Engineer: The target is a YraN family protein from Oscillospiraceae, possibly just one domain of it.

Target sequence: MRKGKVPNNSSGVVGELVAAKELQAHGFEILCRNYHTRFGEIDIIVKDSLYIIFVEVKTRETGSLSHPFEAITSAKQKKIILAAQDYLQNNPSNLQPRFDAIAVITEKGKVESVTHLENAFMA

Starting binder: ELRVSREFLRKLLQAMGTLNPADRREMVGDMNPDYREYGDAVIELLDQGEIDVDSEAGLEALIRIIRARQ

Computed backbone of the complex, before any changes:
Amino acid sequence: MRKGKVPNNSSGVVGELVAAKELQAHGFEILCRNYHTRFGEIDIIVKDSLYIIFVEVKTRETGSLSHPFEAITSAKQKKIILAAQDYLQNNPSNLQPRFDAIAVITEKGKVESVTHLENAFMA
Amino acid sequence: ELRVSREFLRKLLQAMGTLNPADRREMVGDMNPDYREYGDAVIELLDQGEIDVDSEAGLEALIRIIRARQ
């Protein structure tokens, strides 16, 4: 397992893979991973029968220097909304848009928990 | 001639106009690096004073800054 230099923002390789597996296990269809736009990237895009869902993945390590669970900042929300609009212009959908977050907590490289927060923010 | 559409610039200006200065810098840092220069131009424009980010005058002022930076 070779980790890239990007530490923890929205696209840690291990965290994203874990999140993708969690989403698939709960019946979501993966439409895209690491969707890049001029405004930034969306980590995972999935759908079910009702929603097209833009998912932000947050990976954090536990320990004395661990960062607390942080709300997605207003800046990040604006970026994700703009990127989602870009996706929908290129991939029209009749499903209701939704913005979710998945928190992946690790300890010494081992996944300790995965938490899926539906409707983490609204457009 | 601009490398990006006017609609891209309008969306960027409107989104950043709702943020405080620290959050504007965070948003620009999160942007696709090839397009960060446009976020920097928005910061420059908004630092000059109050701008109606929904107006055509605001968009034209942004475009002038972008062209001056090229």

Analyst: Every structure and binding effect here is a computed prediction, not a measurement.

Engineer: The first trial puts lysine in place of the binder's Ala15, which rests against the target's Leu82. Weaker or stronger than the starting design, our initial template?

Analyst: Weaker, by prediction, with no reliable pose. A long, charged side chain may be a poor fit where a small one meets a leucine on a lysine-rich target helix.

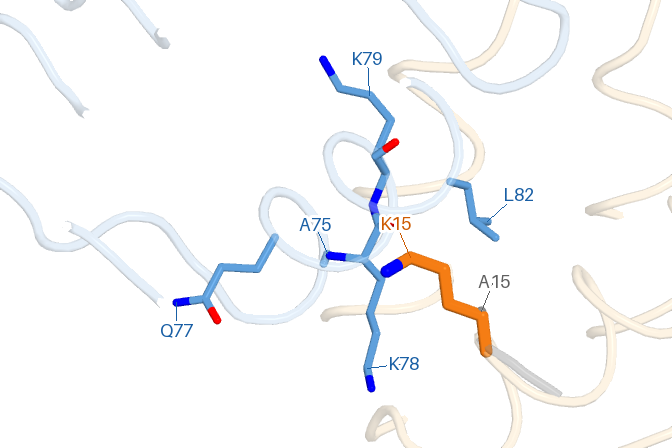
Lysine in place of Ala15 near target Lys78, Lys79 and Leu82, overlaid on the earlier pose, with the old side chain gray, the new one orange and target residues blue. In every panel, a dashed line is a polar contact in that particular model; the text follows the consensus of the predictions, so the two can differ.

Engineer: Next is tyrosine in place of Asp30, which grazes the target's Phe39, Gly40, Lys76 and Lys79. Gain, loss, or wash?

Analyst: A predicted loss, and the placement is uncertain. Removing a negative charge beside two lysines probably costs some attraction.

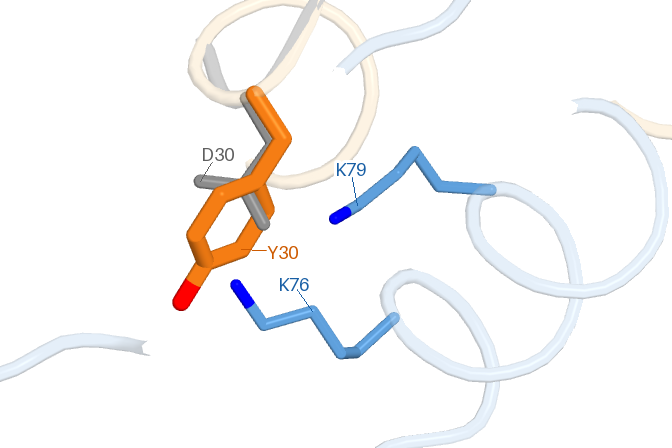
Tyrosine in place of Asp30, overlaid on the earlier pose, with target Lys76 and Lys79.

Engineer: Now that same tyrosine comes with glutamine in place of Phe8 and serine in place of Glu26. Phe8 lies against the target's Arg38 and Phe39, while Glu26 hydrogen-bonds to its Thr73 and contacts Ala75. Does this variant gain or lose affinity?

Analyst: It loses predicted affinity and has no dependable pose. Aromatic packing and a hydrogen bond may both suffer, but the tyrosine is unfavorable by itself, so the blame can't be divided.

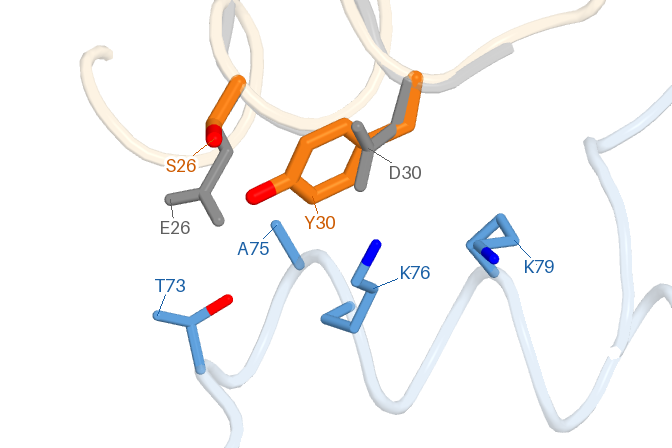
Tyrosine in place of Asp30 and serine in place of Glu26, overlaid on the earlier pose, with target Thr73, Ala75, Lys76 and Lys79.

Engineer: Weaker or stronger with phenylalanine in place of Met31, a loop residue that brushes the target's Arg38 and Phe39?

Analyst: Weaker in the model, with no settled position on the target. Perhaps a rigid ring fits this loop less well than flexible methionine.

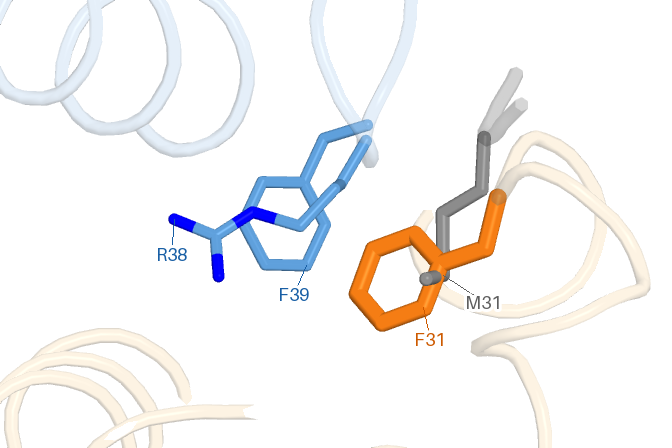
Phenylalanine in place of Met31, with target Arg38 and Phe39.

Engineer: Take tyrosine in place of Phe8, alanine in place of Lys11 and asparagine in place of Asp23. On the target, Phe8 meets Arg38 and Phe39, Lys11 meets Leu82, and Asp23 skims Ser74 and Ala75. Gain, loss, or wash?

Analyst: A computed loss, without a trustworthy pose. The added hydroxyl, the shortened side chain or the missing negative charge could each be responsible.

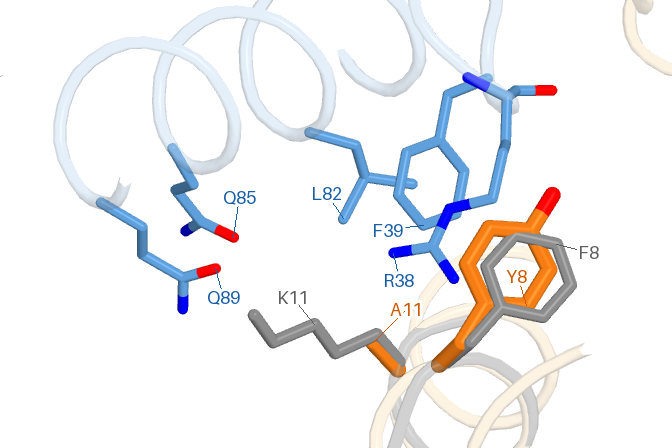
Tyrosine in place of Phe8 and alanine in place of Lys11, overlaid on the earlier pose, with target Arg38, Phe39 and Leu82.

Engineer: What happens to affinity with glutamate in place of Ala15, next to the target's Leu82, and tyrosine in place of Asn32, which leans on the target's Arg38?

Analyst: Predicted affinity is roughly conserved, and the template stays. The pose is uncertain, so I can't tell whether both mutations are neutral or they offset each other.

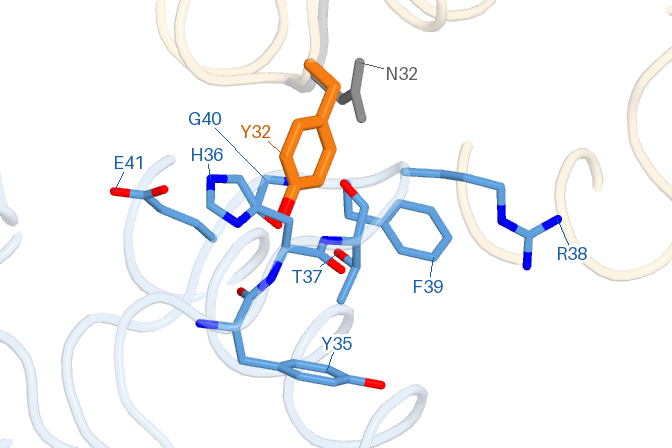
Tyrosine in place of Asn32, overlaid on the earlier pose, with target Thr37, Arg38 and Phe39.

Engineer: This trial has methionine in place of Ala15 and glutamine in place of Glu26, the residues contacting the target's Leu82 and Thr73, respectively. Weaker or stronger?

Analyst: Predicted weaker, with no clear docking position. Methionine may crowd Leu82, or neutralizing the glutamate may reduce attraction to this basic surface.

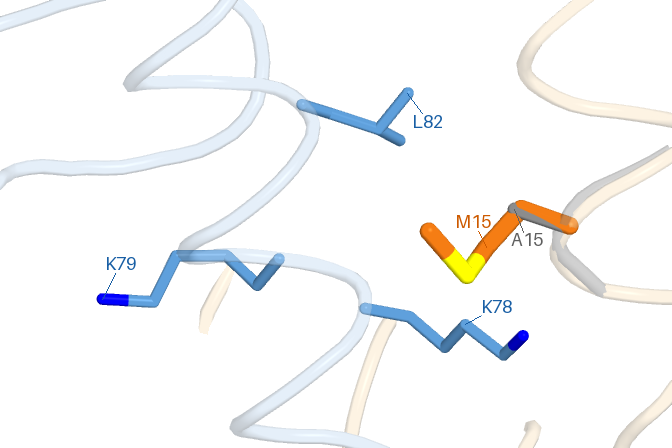
Methionine in place of Ala15, overlaid on the earlier pose, with target Lys78, Lys79 and Leu82.

Engineer: Consider proline in place of Ser5 and phenylalanine in place of Met27. Ser5 just reaches the target's Arg38, and Met27 sits against its Ala75 and Lys78. Gain, loss, or wash?

Analyst: A predicted gain, so this becomes the template. Phe27, on the binder's second helix, keeps both contacts and adds the target's Lys79 and Leu82. The binder's Asp30 gains a salt bridge to Lys79, while Pro5 still only grazes Arg38. The ring plausibly suits a patch of alanine, leucine and the nonpolar stems of lysines, though proline could contribute by stiffening its loop.

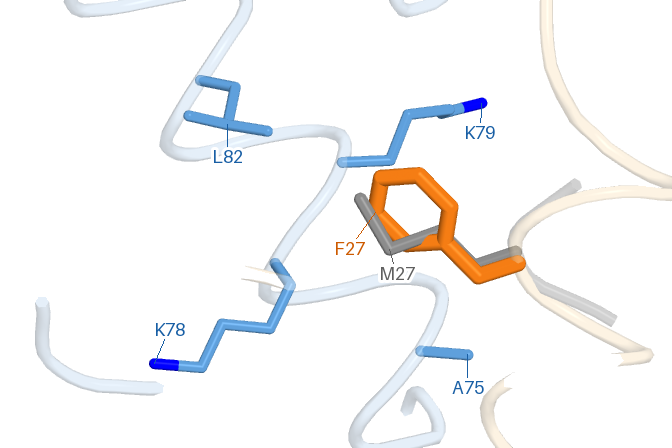
Phenylalanine in place of Met27, with target Ala75, Lys78, Lys79 and Leu82.

Engineer: In this template, Lys11 on the binder's first helix lightly touches the target's Phe39, Leu82 and Gln89. Does aspartate in place of Lys11 gain or lose affinity?

Analyst: It gains predicted affinity and is carried forward. Asp11 only brushes Phe39 and Leu82, so direct contacts don't explain the result. A short acidic side chain may be more welcome than lysine near a positively charged surface.

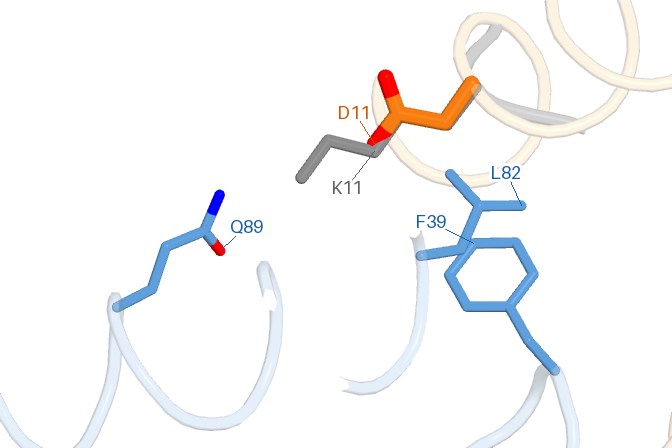
Aspartate in place of Lys11, with target Phe39, Leu82 and Gln89.

Engineer: Weaker or stronger with glutamate in place of Asp11, given those light contacts with Phe39 and Leu82?

Analyst: Weaker, as modelled. Glu11 grazes only Phe39, and the binder's Thr18 loses its hydrogen bond to the target's Lys78. The charge is unchanged, so length seems to matter too, perhaps by shifting how the helix sits.

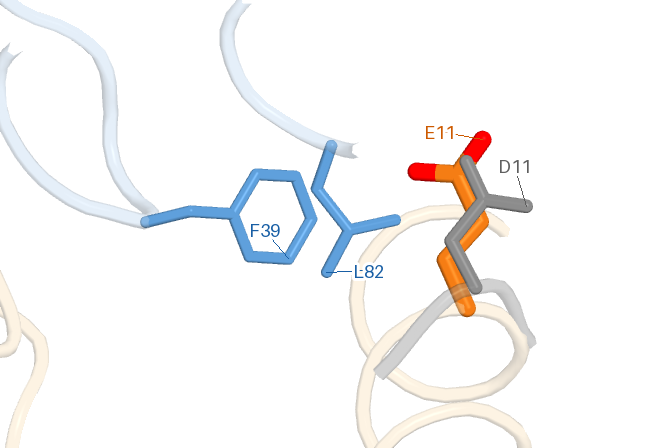
Glutamate in place of Asp11, with target Phe39 and Leu82.

Engineer: Next come serine in place of Phe27, histidine in place of Asp30 and serine in place of Asn32. Phe27 covers the target's Ala75, Lys78, Lys79 and Leu82. Asp30 now pairs with its Lys76, and Asn32 contacts its Arg38 and hydrogen-bonds to the Thr37 backbone. Gain, loss, or wash?

Analyst: A large predicted loss, leaving no credible pose. Packing, a salt bridge and a hydrogen bond are probably disrupted together, so no single mutation can be blamed.

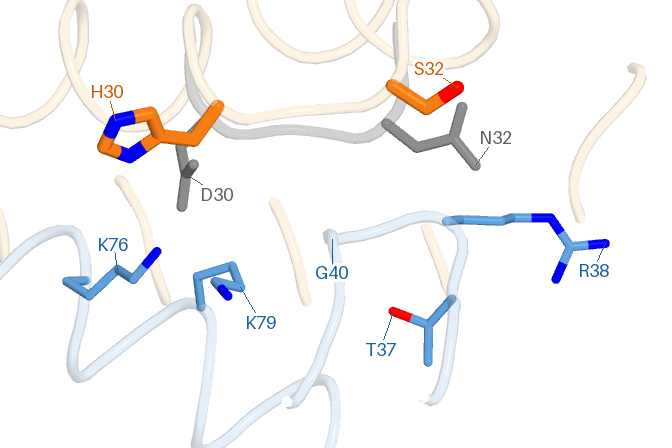
Serine in place of Asn32 and histidine in place of Asp30, overlaid on the earlier pose, with target Thr37, Arg38, Lys76 and Lys79.

Engineer: How does affinity respond to leucine in place of Asp11, at the fringe of the target's Phe39 and Leu82?

Analyst: Predicted affinity falls. The binder docks differently, with Leu11 against the target's Ile81, Ala84, Gln85 and Phe99. An exposed nonpolar side chain may favor a competing patch without improving the complex.

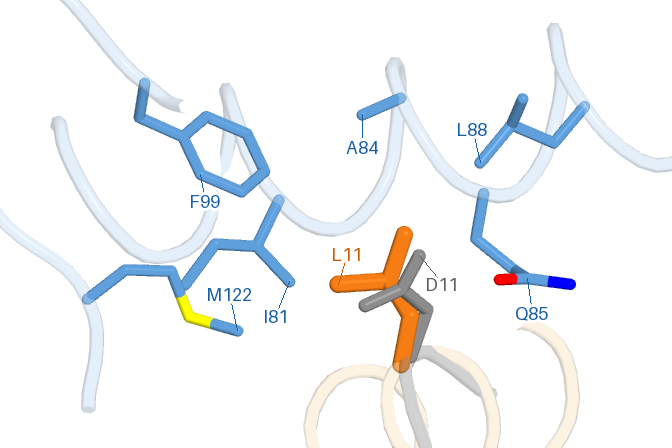
Leucine in place of Asp11, with the old binder overlaid on the new pose, near target Ile81, Ala84, Gln85 and Phe99.

Engineer: Suppose we restore serine in place of Pro5 and lysine in place of Asp11. Pro5 skims the target's Arg38, and Asp11 its Phe39 and Leu82. Weaker or stronger?

Analyst: Much weaker, by prediction. Ser5 has no lasting contact, Lys11 grazes Phe39, Leu82 and Gln89, and the binder's Asn32 loses its bond to the target's Thr37 backbone. Lysine is already less favorable here, and losing proline may add to the damage.

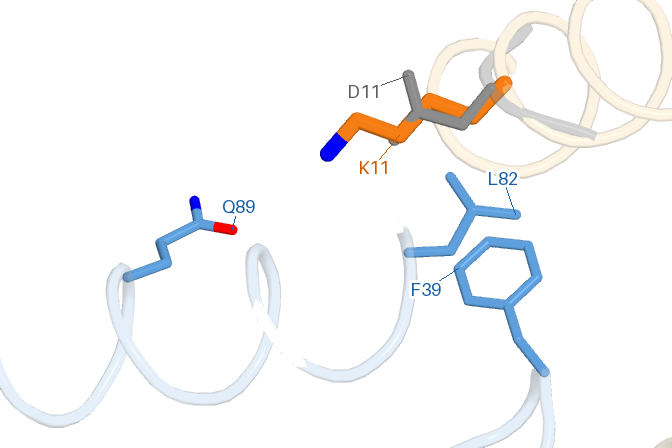
Lysine in place of Asp11, with target Phe39, Leu82 and Gln89.

Engineer: Now take serine in place of Thr18, methionine in place of Phe27 and histidine in place of Arg36. Thr18 hydrogen-bonds to the target's Lys78, Phe27 spans its patch from Ala75 to Leu82, and Arg36 makes no consistent contact. Gain, loss, or wash?

Analyst: A large computed loss, and the pose becomes unreliable. Giving up the ring's broad packing is a plausible cause, though this trial doesn't isolate it.

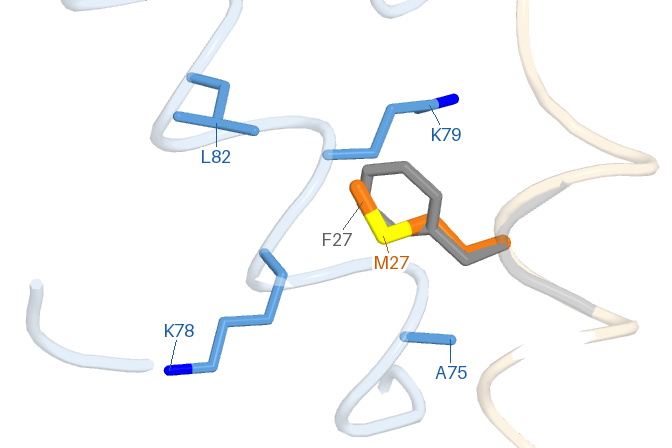
Methionine in place of Phe27, with target Ala75, Lys78, Lys79 and Leu82.

Engineer: Does the binder gain or lose affinity with lysine in place of Asp11, beside the target's Phe39 and Leu82, and alanine in place of Val42, a third-helix residue with no regular target contact?

Analyst: It loses predicted affinity. Lys11 brushes the target's Phe39, Leu82, Gln85 and Gln89, while Ala42 stays off the interface. The drop is smaller than when lysine accompanies Ser5, which hints that Pro5 helps.

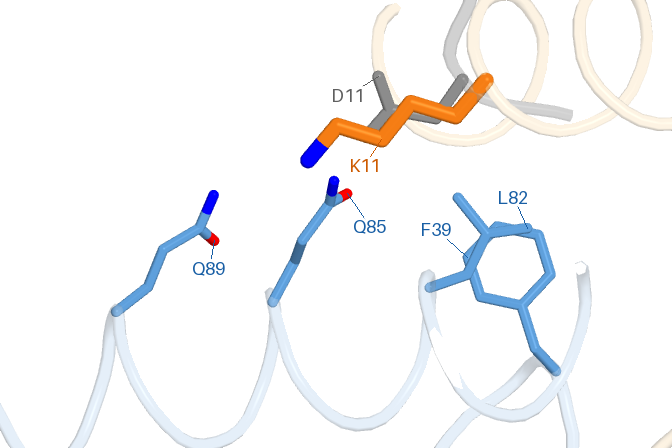
Lysine in place of Asp11, with target Phe39, Leu82, Gln85 and Gln89.

Engineer: Weaker or stronger with tyrosine in place of Asp30 in the current template, where the aspartate forms a salt bridge with the target's Lys76?

Analyst: Far weaker in the prediction, with no secure pose. The same mutation costs less in the starting design, possibly because there is now an established salt bridge to lose.

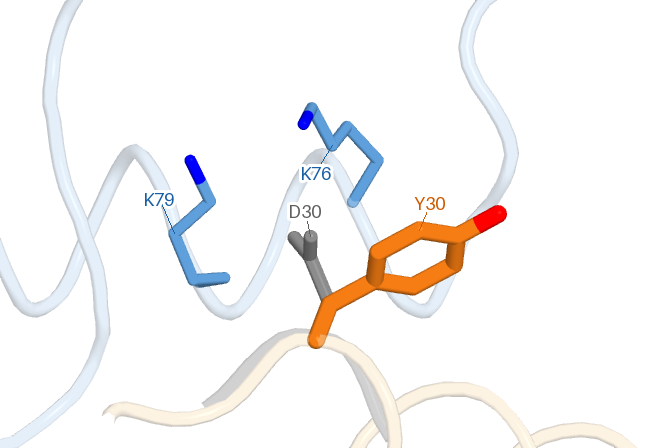
Tyrosine in place of Asp30, overlaid on the earlier pose, with target Lys76 and Lys79.

Engineer: This trial has serine in place of Thr18, glutamate in place of Asp23 and asparagine in place of Gly29. Thr18 bonds to the target's Lys78, Asp23 grazes its Ser74 and Ala75, and Gly29 has no stable contact. Gain, loss, or wash?

Analyst: A predicted gain, making this the template. Ser18 keeps the hydrogen bond, Glu23 makes the same light contacts, Asn29 stays clear, and the binder's Pro5 now settles against the target's Arg38. Glutamate and asparagine might steady the second helix, being better helix formers than the residues they replace, but no mutation can be credited individually.

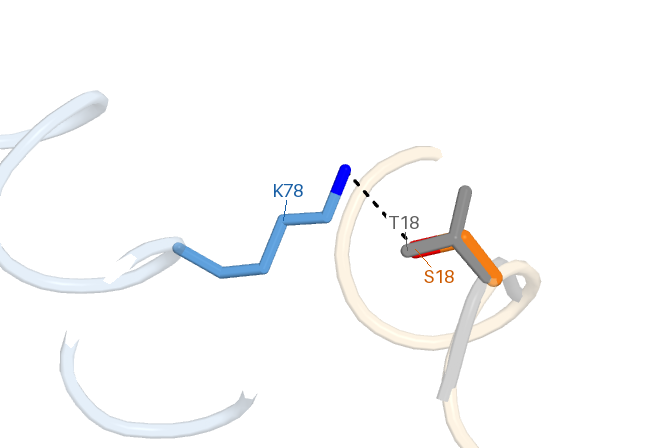
Serine in place of Thr18, with target Lys78.

Engineer: Which design is best overall?

Analyst: That one, carrying Pro5, Asp11, Ser18, Glu23, Phe27 and Asn29. It is predicted to bind far better than the starting design, with a confidently modelled interface.

Final binder: ELRVPREFLRDLLQAMGSLNPAERREFVNDMNPDYREYGDAVIELLDQGEIDVDSEAGLEALIRIIRARQ

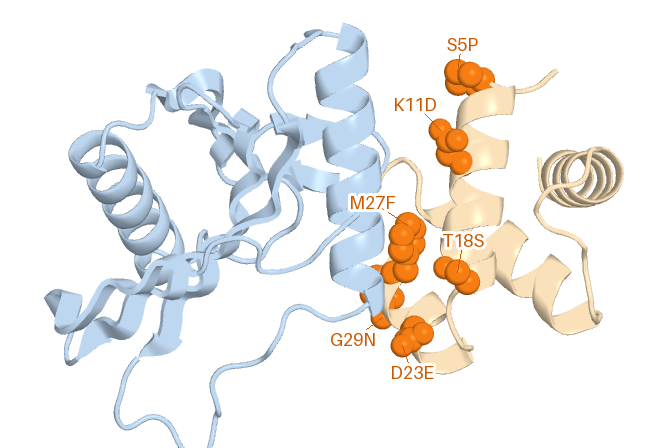
The final complex, with the target pale blue, the binder pale orange and side chains that differ from the start as orange spheres.

Engineer: So what does this target want from a binder?

Analyst: The predictions favor nonpolar packing on two patches. On the target's helix, the binder's Phe27 covers Ala75, Lys78, Lys79 and Leu82, while small Ala15 meets Leu82 and Leu19 meets Ser74 and Ala75. At the target's loop, the binder's Pro5, Phe8, Asn32 and Tyr35 lie against Arg38, and Phe8, Asp11 and Leu12 against Phe39. Several of these, including Leu12, Leu19 and Tyr35, are never varied.

Around that packing, they favor polar partners: aspartate at binder position 30 for the target's Lys76 and Lys79, a hydroxyl at 18 for Lys78, glutamate at 26 for Thr73, and asparagine at 32 for the Thr37 backbone. At position 11, aspartate is preferred to lysine, glutamate or leucine.

They argue against lysine at 15, tyrosine at 30 and phenylalanine at 31. Replacing Phe8, Glu26 or Phe27 also looks risky, though that evidence comes only from combined mutations.